The binder covers a surface of a thioesterase domain-containing protein from a Marinimicrobia bacterium, made up of a β-strand, a neighbouring helix and nearby loops. All structures are modelled, and each effect on binding is predicted from those models rather than measured.

Target sequence: MKSKYSNRNDFDFWSKISTRWIDMDGLRHINHAAYLSYMETARLNFFKDLGYGMHRWDQEISTILVSMKVEYLEQAIHPAHFDVGQRISRVGNKSFDILTAIFKEGENAPVLQAKFIMVTYDYRNNRSIPVPENFQEHCIIS

Starting binder, 82 residues: SKTYTVELTVRAPIREQAEVLRLLENAIANARSLLSLGLRVRIRPDKATITLEFSSEEAARKVEKKLKELFSRFDIEVRLRS

This is the structural model for those sequences.
């Protein structure tokens, strides 16, 4: 079966993240929980670029993670410098998908790939709400 | 080979989603060297389901124990399967 590994060309937003010593596990590899944090940071950076920084999300509209699927493909050792690629791959009425992959700087094979399904949510009224229109402008269906 | 799956169901309202995810990250971090081929999380209004896949039974059992400890204040179900 053909490998379904992400390609750098699949992504249109990028965050750079460097590892810390504390991120290592007992086998000197980057802890898998650390990758979740890197992707969260990257996702917040992406939302900020879309005009939805933390202050704005906390006050009016936020997102809820509905589904996360993570595939750990290759291990890394500190120190490492990661390129985290992201793309909005689907926009529904009240939900959208973000494809994510993590690459070591200078390498084309990902160490991790993931899909996040998010719901736009109004915490004040406890209900899902339509996805902002500008998210649709950034959607690339492949 | 053989994979080992830990399934966790946490019954909690959606407003506790951030805490549930924080506890999951804590469990993974404290197990450290023992993760994992994959992770899946699905969040519903009244529950979250978390599936972790391991290549080692020892890793799966250690994470299972840690999840039970960290989620003790929640209504949970945890299963280990192979």
């Amino acid at each position: 079966m053909k490998s379904k590994y992400s390609n750098r060309n699949d992504f249109d937003f990028w965050s750079k993240i460097s590892t810390r010593w504390i991120d290592m596990d007992g086998l000197r590899h980057i802890n898998h929980a650390a990758y979740l944090s890197y992707m969260e940071t990257a996702r917040l950076n992406f939302f900020k670029d879309l005009g939805y920084g933390m202050h704005r999300w906390d006050q009016e509209i936020s997102t809820i993670l509905v589904s996360m699927k993570v595939e750990y493909l290759e291990q890394a050792i500190h120190p490492a410098h990661f390129d985290v690629g992201q793309r909005i791959s689907r926009v529904g009425n009240k939900s959208f998908d973000i494809l994510t992959a993590i690459f070591k700087e200078g390498e084309n094979a990902p160490v991790l790939q993931a899909k996040f399904i998010m719901v736009t949510y109004d915490y004040r009224n406890n209900r899902s709400i339509p996805v902002p229109e500008n998210f649709q402008e950034h959607c690339i269906i492949s | 080979s053989k994979t080992y799956t830990v399934e966790l169901t946490v019954r909690a309202p959606i407003r506790e989603q951030a805490e549930v995810l924080r506890l999951l990250e804590n469990a993974i971090a404290n197990a450290r060297s023992l993760l994992s081929l994959g992770l899946r999380v699905r969040i519903r209004p009244d529950k979250a389901t978390i599936t972790l896949e391991f290549s080692s039974e020892e890793a799966a059992r250690k994470v299972e124990k840690k999840l039970k400890e960290l989620f003790s204040r929640f209504d949970i179900e945890v299963r280990l399967r192979s």

Binder strand 2 pairs with the target strand through backbone hydrogen bonds: Leu37 to Tyr72, Leu39 to Val70, Val41 to Met68 and Ile43 to Val66. Binder helix 1 and its flanking loops reach from target Ile64 and Leu65 to His32 and Ala33. This design begins as the current lead, and all mutations are in the binder.

The R15V/L37E/I43P mutant is dropped, with far weaker predicted binding. Arg15 has no stable contact, but Leu37 and Ile43 anchor opposite ends of the paired strand. Proline lacks an amide hydrogen and could break the pairing with target Val66, though no reliable pose emerges to confirm this.

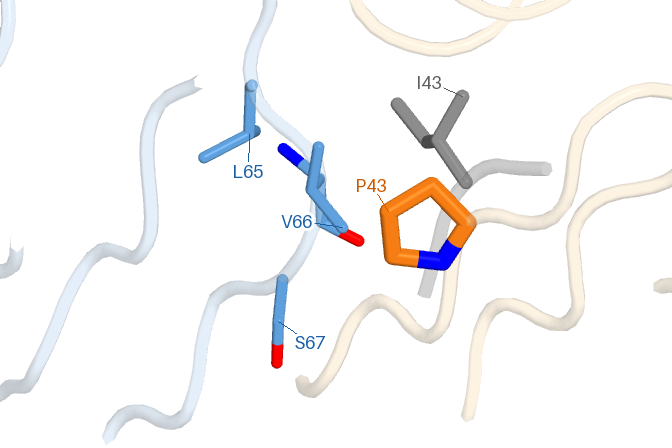
I43P laid onto the earlier pose beside target Leu65, Val66 and Ser67, with the old side chain gray, the new one orange and target residues blue. These views use one predicted model apiece and draw its polar contacts as dashes; the text follows the consensus of the predictions, so the two can differ.

Think of I14V/L39E/R40K as a large downgrade to predicted binding. Before mutation, Ile14 rests against target Ile64, Leu39 against Leu36 and Val70, and Arg40 against Lys69. The mutant cannot be placed confidently; a charge at the hydrophobic position 39 seems likelier to hurt than the conservative changes.

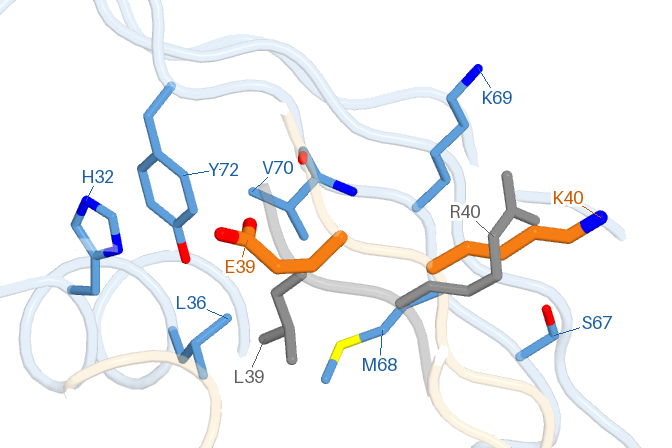
L39E and R40K with target His32, Leu36, Ser67 to Val70 and Tyr72.

For L21A/L35N, the model expects binding to fall sharply. Helix residue 21 loses its slight contact with target Leu65, and loop residue 35 leaves His32 and only grazes Gln75. Both remove hydrophobic bulk, but their effects cannot be separated.

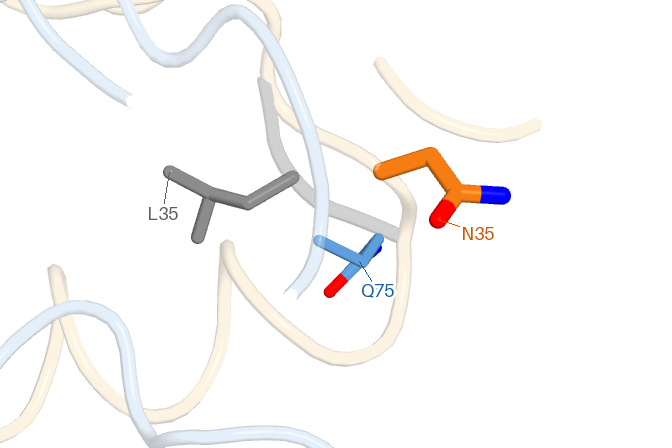
L35N near target Gln75, with the old binder laid onto the new pose.

With R32Q/L35R, predicted binding stays about level with the current lead. Loop residue 32 goes from resting on target Asp25 to brushing Asp25, Gly26 and Leu27, while Arg35 has no stable partner. Losing Leu35's contact with His32 therefore seems insufficient to explain the preceding result.

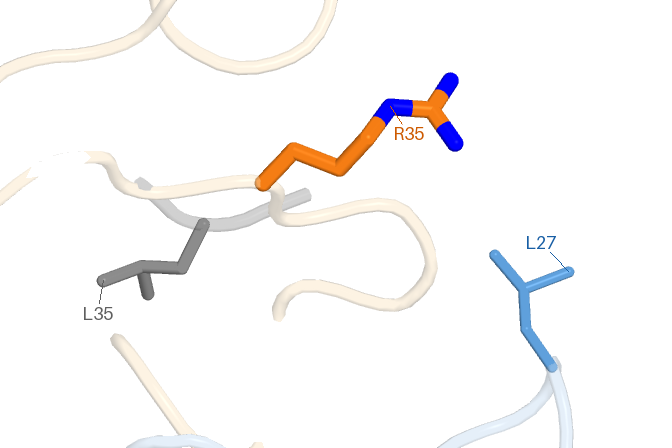
L35R near target Leu27, with the old binder laid onto the new pose.

Set against the current lead, E25D/R42S is predicted to be far inferior. Glu25 lies against target Leu36, and Arg42 skims Val66 and Ser67. Aspartate keeps the charge and suits a helix less well, but without a reliable pose the cause remains open.

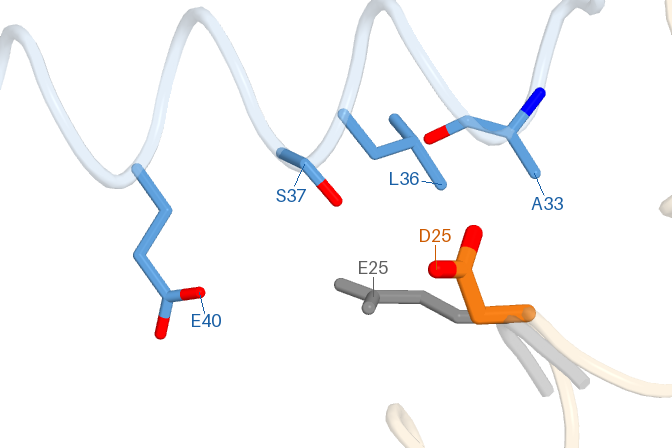
E25D laid onto the earlier pose beside target Ala33, Leu36, Ser37 and Glu40.

The E25L/S36K/L39P mutant is discarded, as its modelled binding is much worse. The pose changes: residue 25 moves from target Leu36 to His32 and Ala33, and residue 36 loses its faint contacts with His32 and Tyr72. Pro39 bonds to the Tyr72 backbone instead of Val70, suggesting that proline here disrupts the strand register.

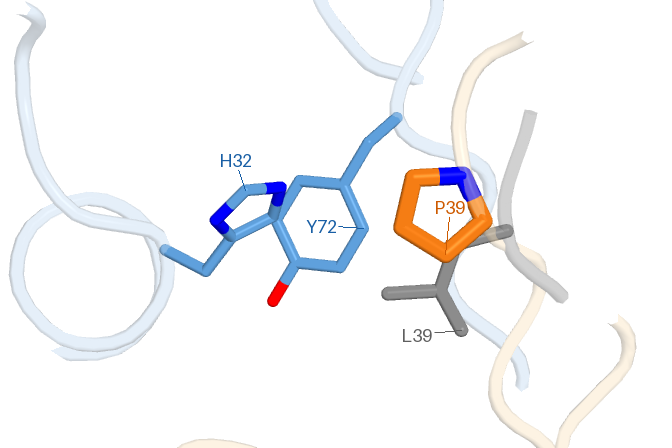
L39P with target His32 and Tyr72, the old binder laid onto the new pose.

E25A/I43F amounts to a large upgrade in predicted binding and becomes the current lead. Phe43 keeps the backbone bond and packing with target Val66, and its larger ring also reaches Leu65. Ala25 only grazes Ala33, but removes a carboxylate from beside hydrophobic Leu36. Either mutation could supply the gain.

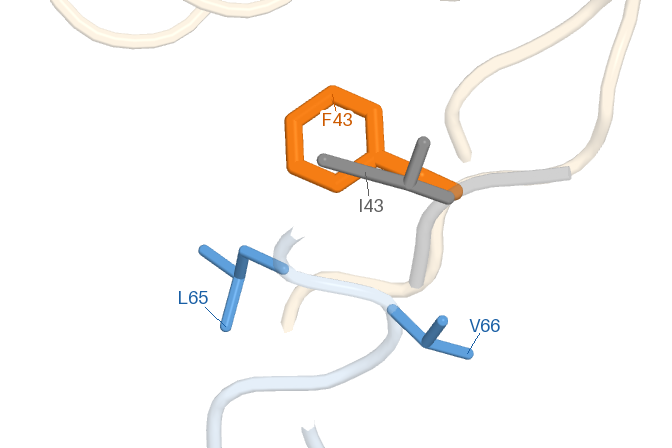
I43F with target Leu65 and Val66.

For S36P/G38S/R40E, the model expects binding to rise, and these mutations join the current lead. Loop residue 36 exchanges a backbone bond with target Tyr72 for one with His32, and the proline nestles against both rings. Ser38 brushes Glu71 and Tyr72 as well as Val70. Glu40 still lies against Lys69, probably relieving the repulsion that arginine faced. Elsewhere, binder Ala29 gains a bond to Asn31 and Leu35 settles against His32, while the Arg32–Leu27 and Leu39–Val70 packing is lost.

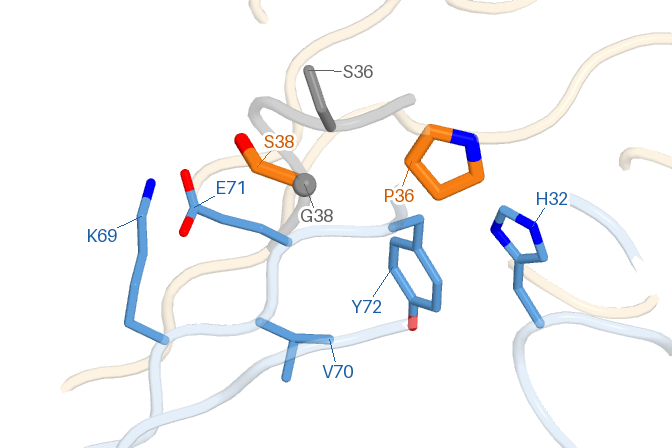
S36P and G38S with target His32 and Lys69 to Tyr72, the old binder laid onto the new pose.

With A12V/Q17L/V20R, predicted binding deteriorates greatly. Positions 12 and 20 have no stable contact before or after. Gln17, in helix 1, lies against target Leu65 and hydrogen-bonds to its backbone; leucine cannot form that bond and loses the packing too. Binder Ile14 and Ile28 also disengage, which new contacts with Asn31, Ala33 and Glu71 apparently cannot offset.

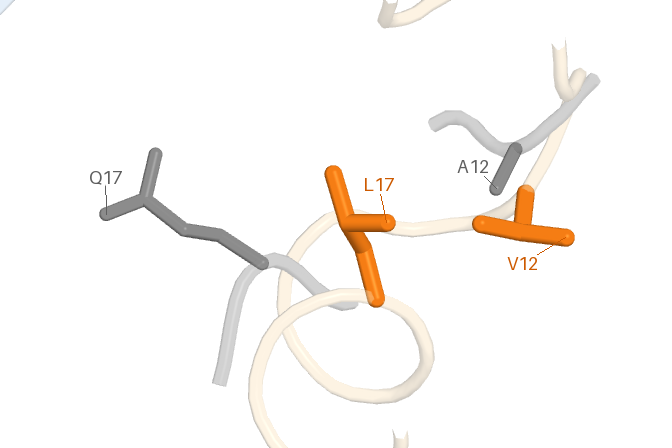
Q17L and A12V, with the old binder laid onto the new pose and no target residue close enough to draw.

Compared with the current lead, V20R/A31T/K62S is predicted to be inferior. Positions 20 and 62 stay off the interface, while Thr31 adds hydrogen bonds to target His32. However, binder Gln17 detaches from Leu65 and Ile14 from Ile64, losses that may outweigh the new bonds.

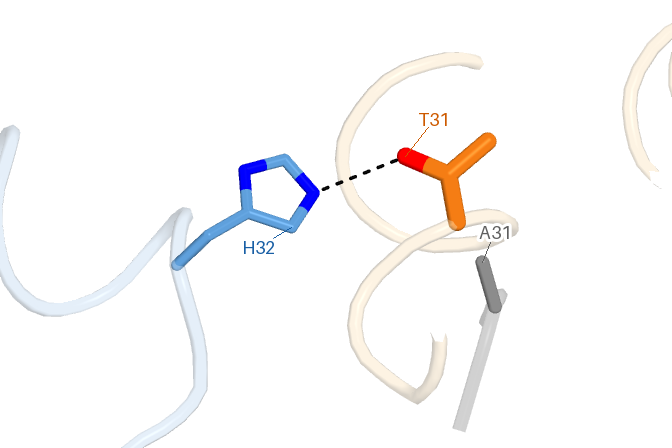
A31T with target His32.

The V20R/N30A/R32Q mutant brings no clear gain or loss in predicted binding. Arg20 now lies against target Ile64 and bonds to the Leu65 backbone, Ala30 makes no contact, and Gln32 is marginal. Binder Gln17 keeps its hydrogen bond while shifting its packing to Ile64. These gains may balance the lost Ile14–Ile64 and Ala29–Asn31 contacts.

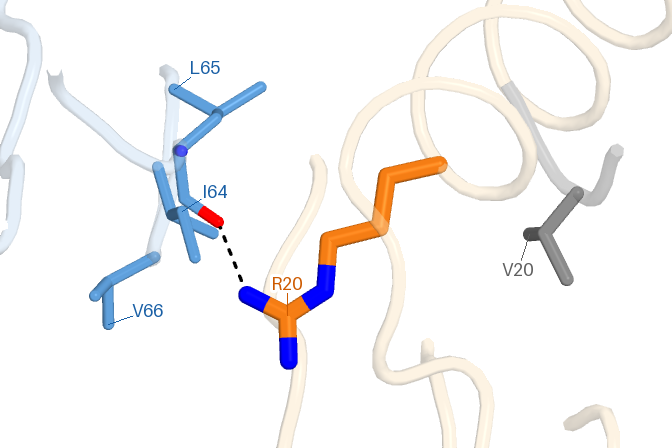
V20R with target Ile64, Leu65 and Val66, the old binder laid onto the new pose.

Think of E16T/R32Q as roughly neutral for predicted binding. Loop position 16 stays clear of the target, and position 32 gives up only a slight touch on Asp25. Binder Gln17 again loses its packing on Leu65 but retains the hydrogen bond, hinting that the bond matters more.

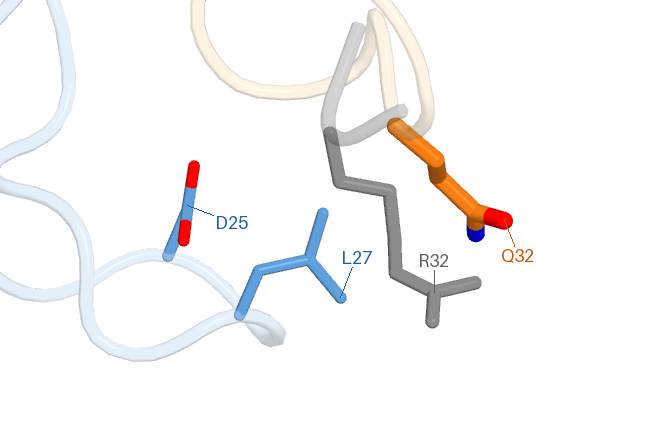
R32Q with target Asp25 and Leu27.

For Q17L/R32Q, the model expects a steep fall in binding. Gln32 brushes target Gly26 and Leu27, while Leu17 loses Leu65 entirely; the Ile14–Ile64 and Ala29–Asn31 contacts also disappear. Since R32Q is tolerated in other combinations, Q17L is the likely cause.

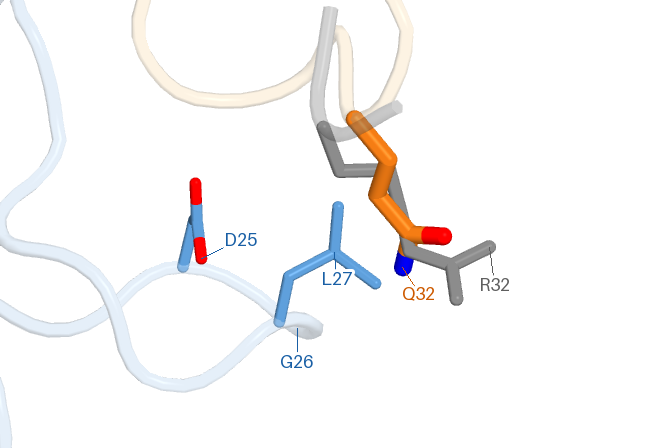
R32Q with target Asp25, Gly26 and Leu27.

With Q17L/V20R/R32Q, predicted binding declines far below the current lead. None of the new side chains holds a stable contact, and binder Ile14, Ile28 and Ala29 lose interactions. Arg20 does not reach the target Leu65 backbone here, so it offers no substitute for the glutamine.

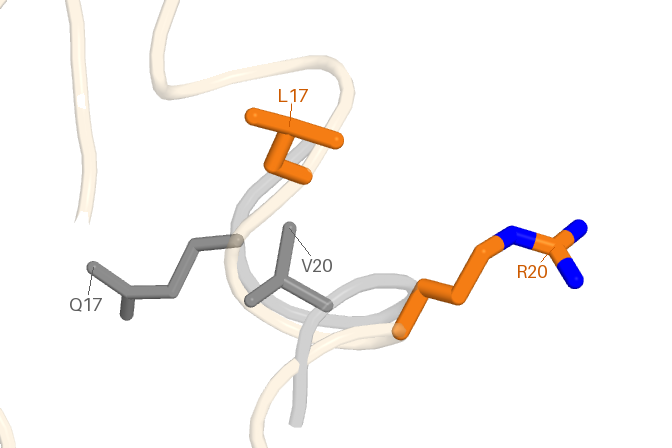
Q17L and V20R, with the old binder laid onto the new pose and no target residue close enough to draw.

Set beside the current lead, I28M/A31T/S55A is nearly indistinguishable in modelled binding. Met28 keeps contact with target His32 and trades Ala33 for Tyr72, plausibly an even hydrophobic exchange. Ala55 remains off the interface, as does Thr31, whose earlier bonds to His32 do not recur.

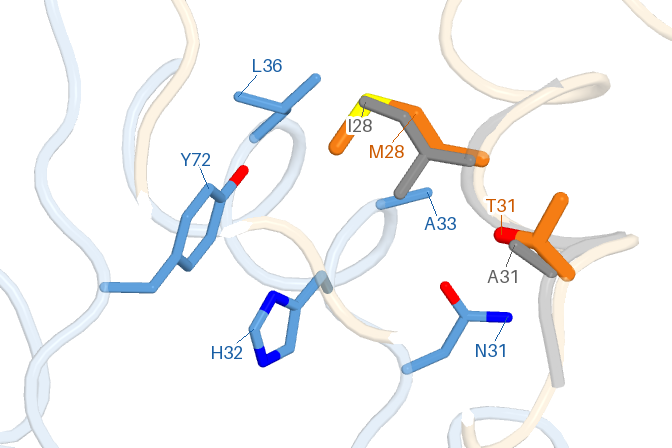
I28M and A31T with target Asn31, His32, Ala33, Leu36 and Tyr72.

The Q17L/I28M mutant is set aside, with weaker predicted binding. Leu17 again lacks the bond to target Leu65, and Met28 leaves His32 and Ala33, merely grazing Asn31. Binder Ile14, Ala29 and Leu35 also lose contacts. The shared feature with earlier losses points to Q17L.

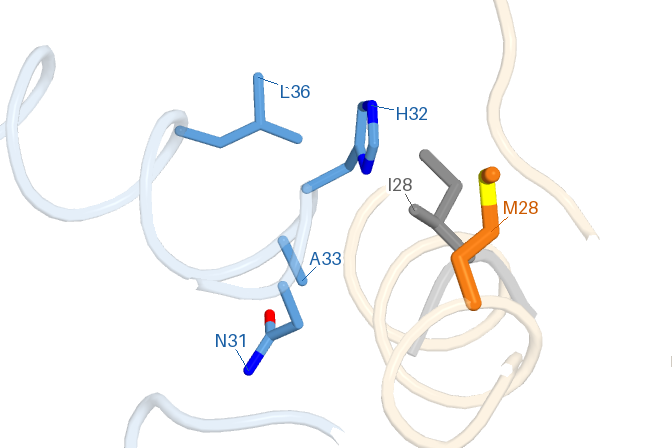
I28M with target Asn31, His32, Ala33 and Leu36.

The best design overall carries E25A, S36P, G38S, R40E and I43F. Its modelled interface is confident, and it is predicted to bind far better than the starting binder.

Final sequence: SKTYTVELTVRAPIREQAEVLRLLANAIANARSLLPLSLEVRFRPDKATITLEFSSEEAARKVEKKLKELFSRFDIEVRLRS

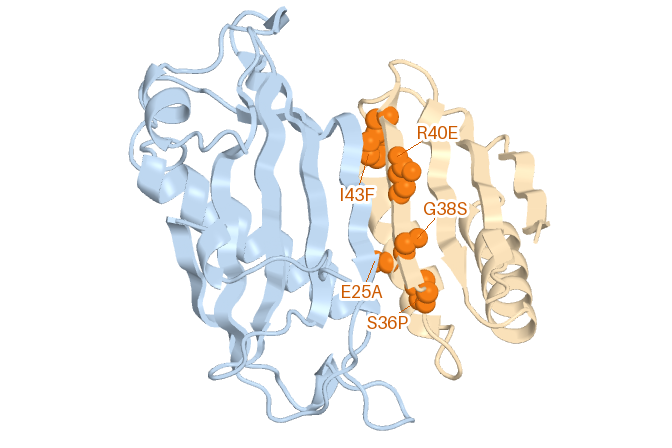
The final complex, with the target pale blue, the binder pale orange and side chains that differ from the start as orange spheres.

The predictions favor a binder strand, through positions 37, 39, 41 and 43, paired with the target backbone from Val66 to Tyr72. Hydrophobic side chains suit 39 and 41, facing target Leu36 and Met68, with an aromatic ring at 43 over Leu65 and Val66. Alanine at 25, proline at 36, serine at 38 and an acid at 40 opposite Lys69 are also favored, though only as parts of combinations. Beside the strand, the models prefer a hydrophobic residue at 28 against His32 and a glutamine at 17 that bonds to the Leu65 backbone, while position 32 appears permissive. They argue against leucine at 17 and, less directly, against proline at 39 or 43 and negative charge at 37 or 39.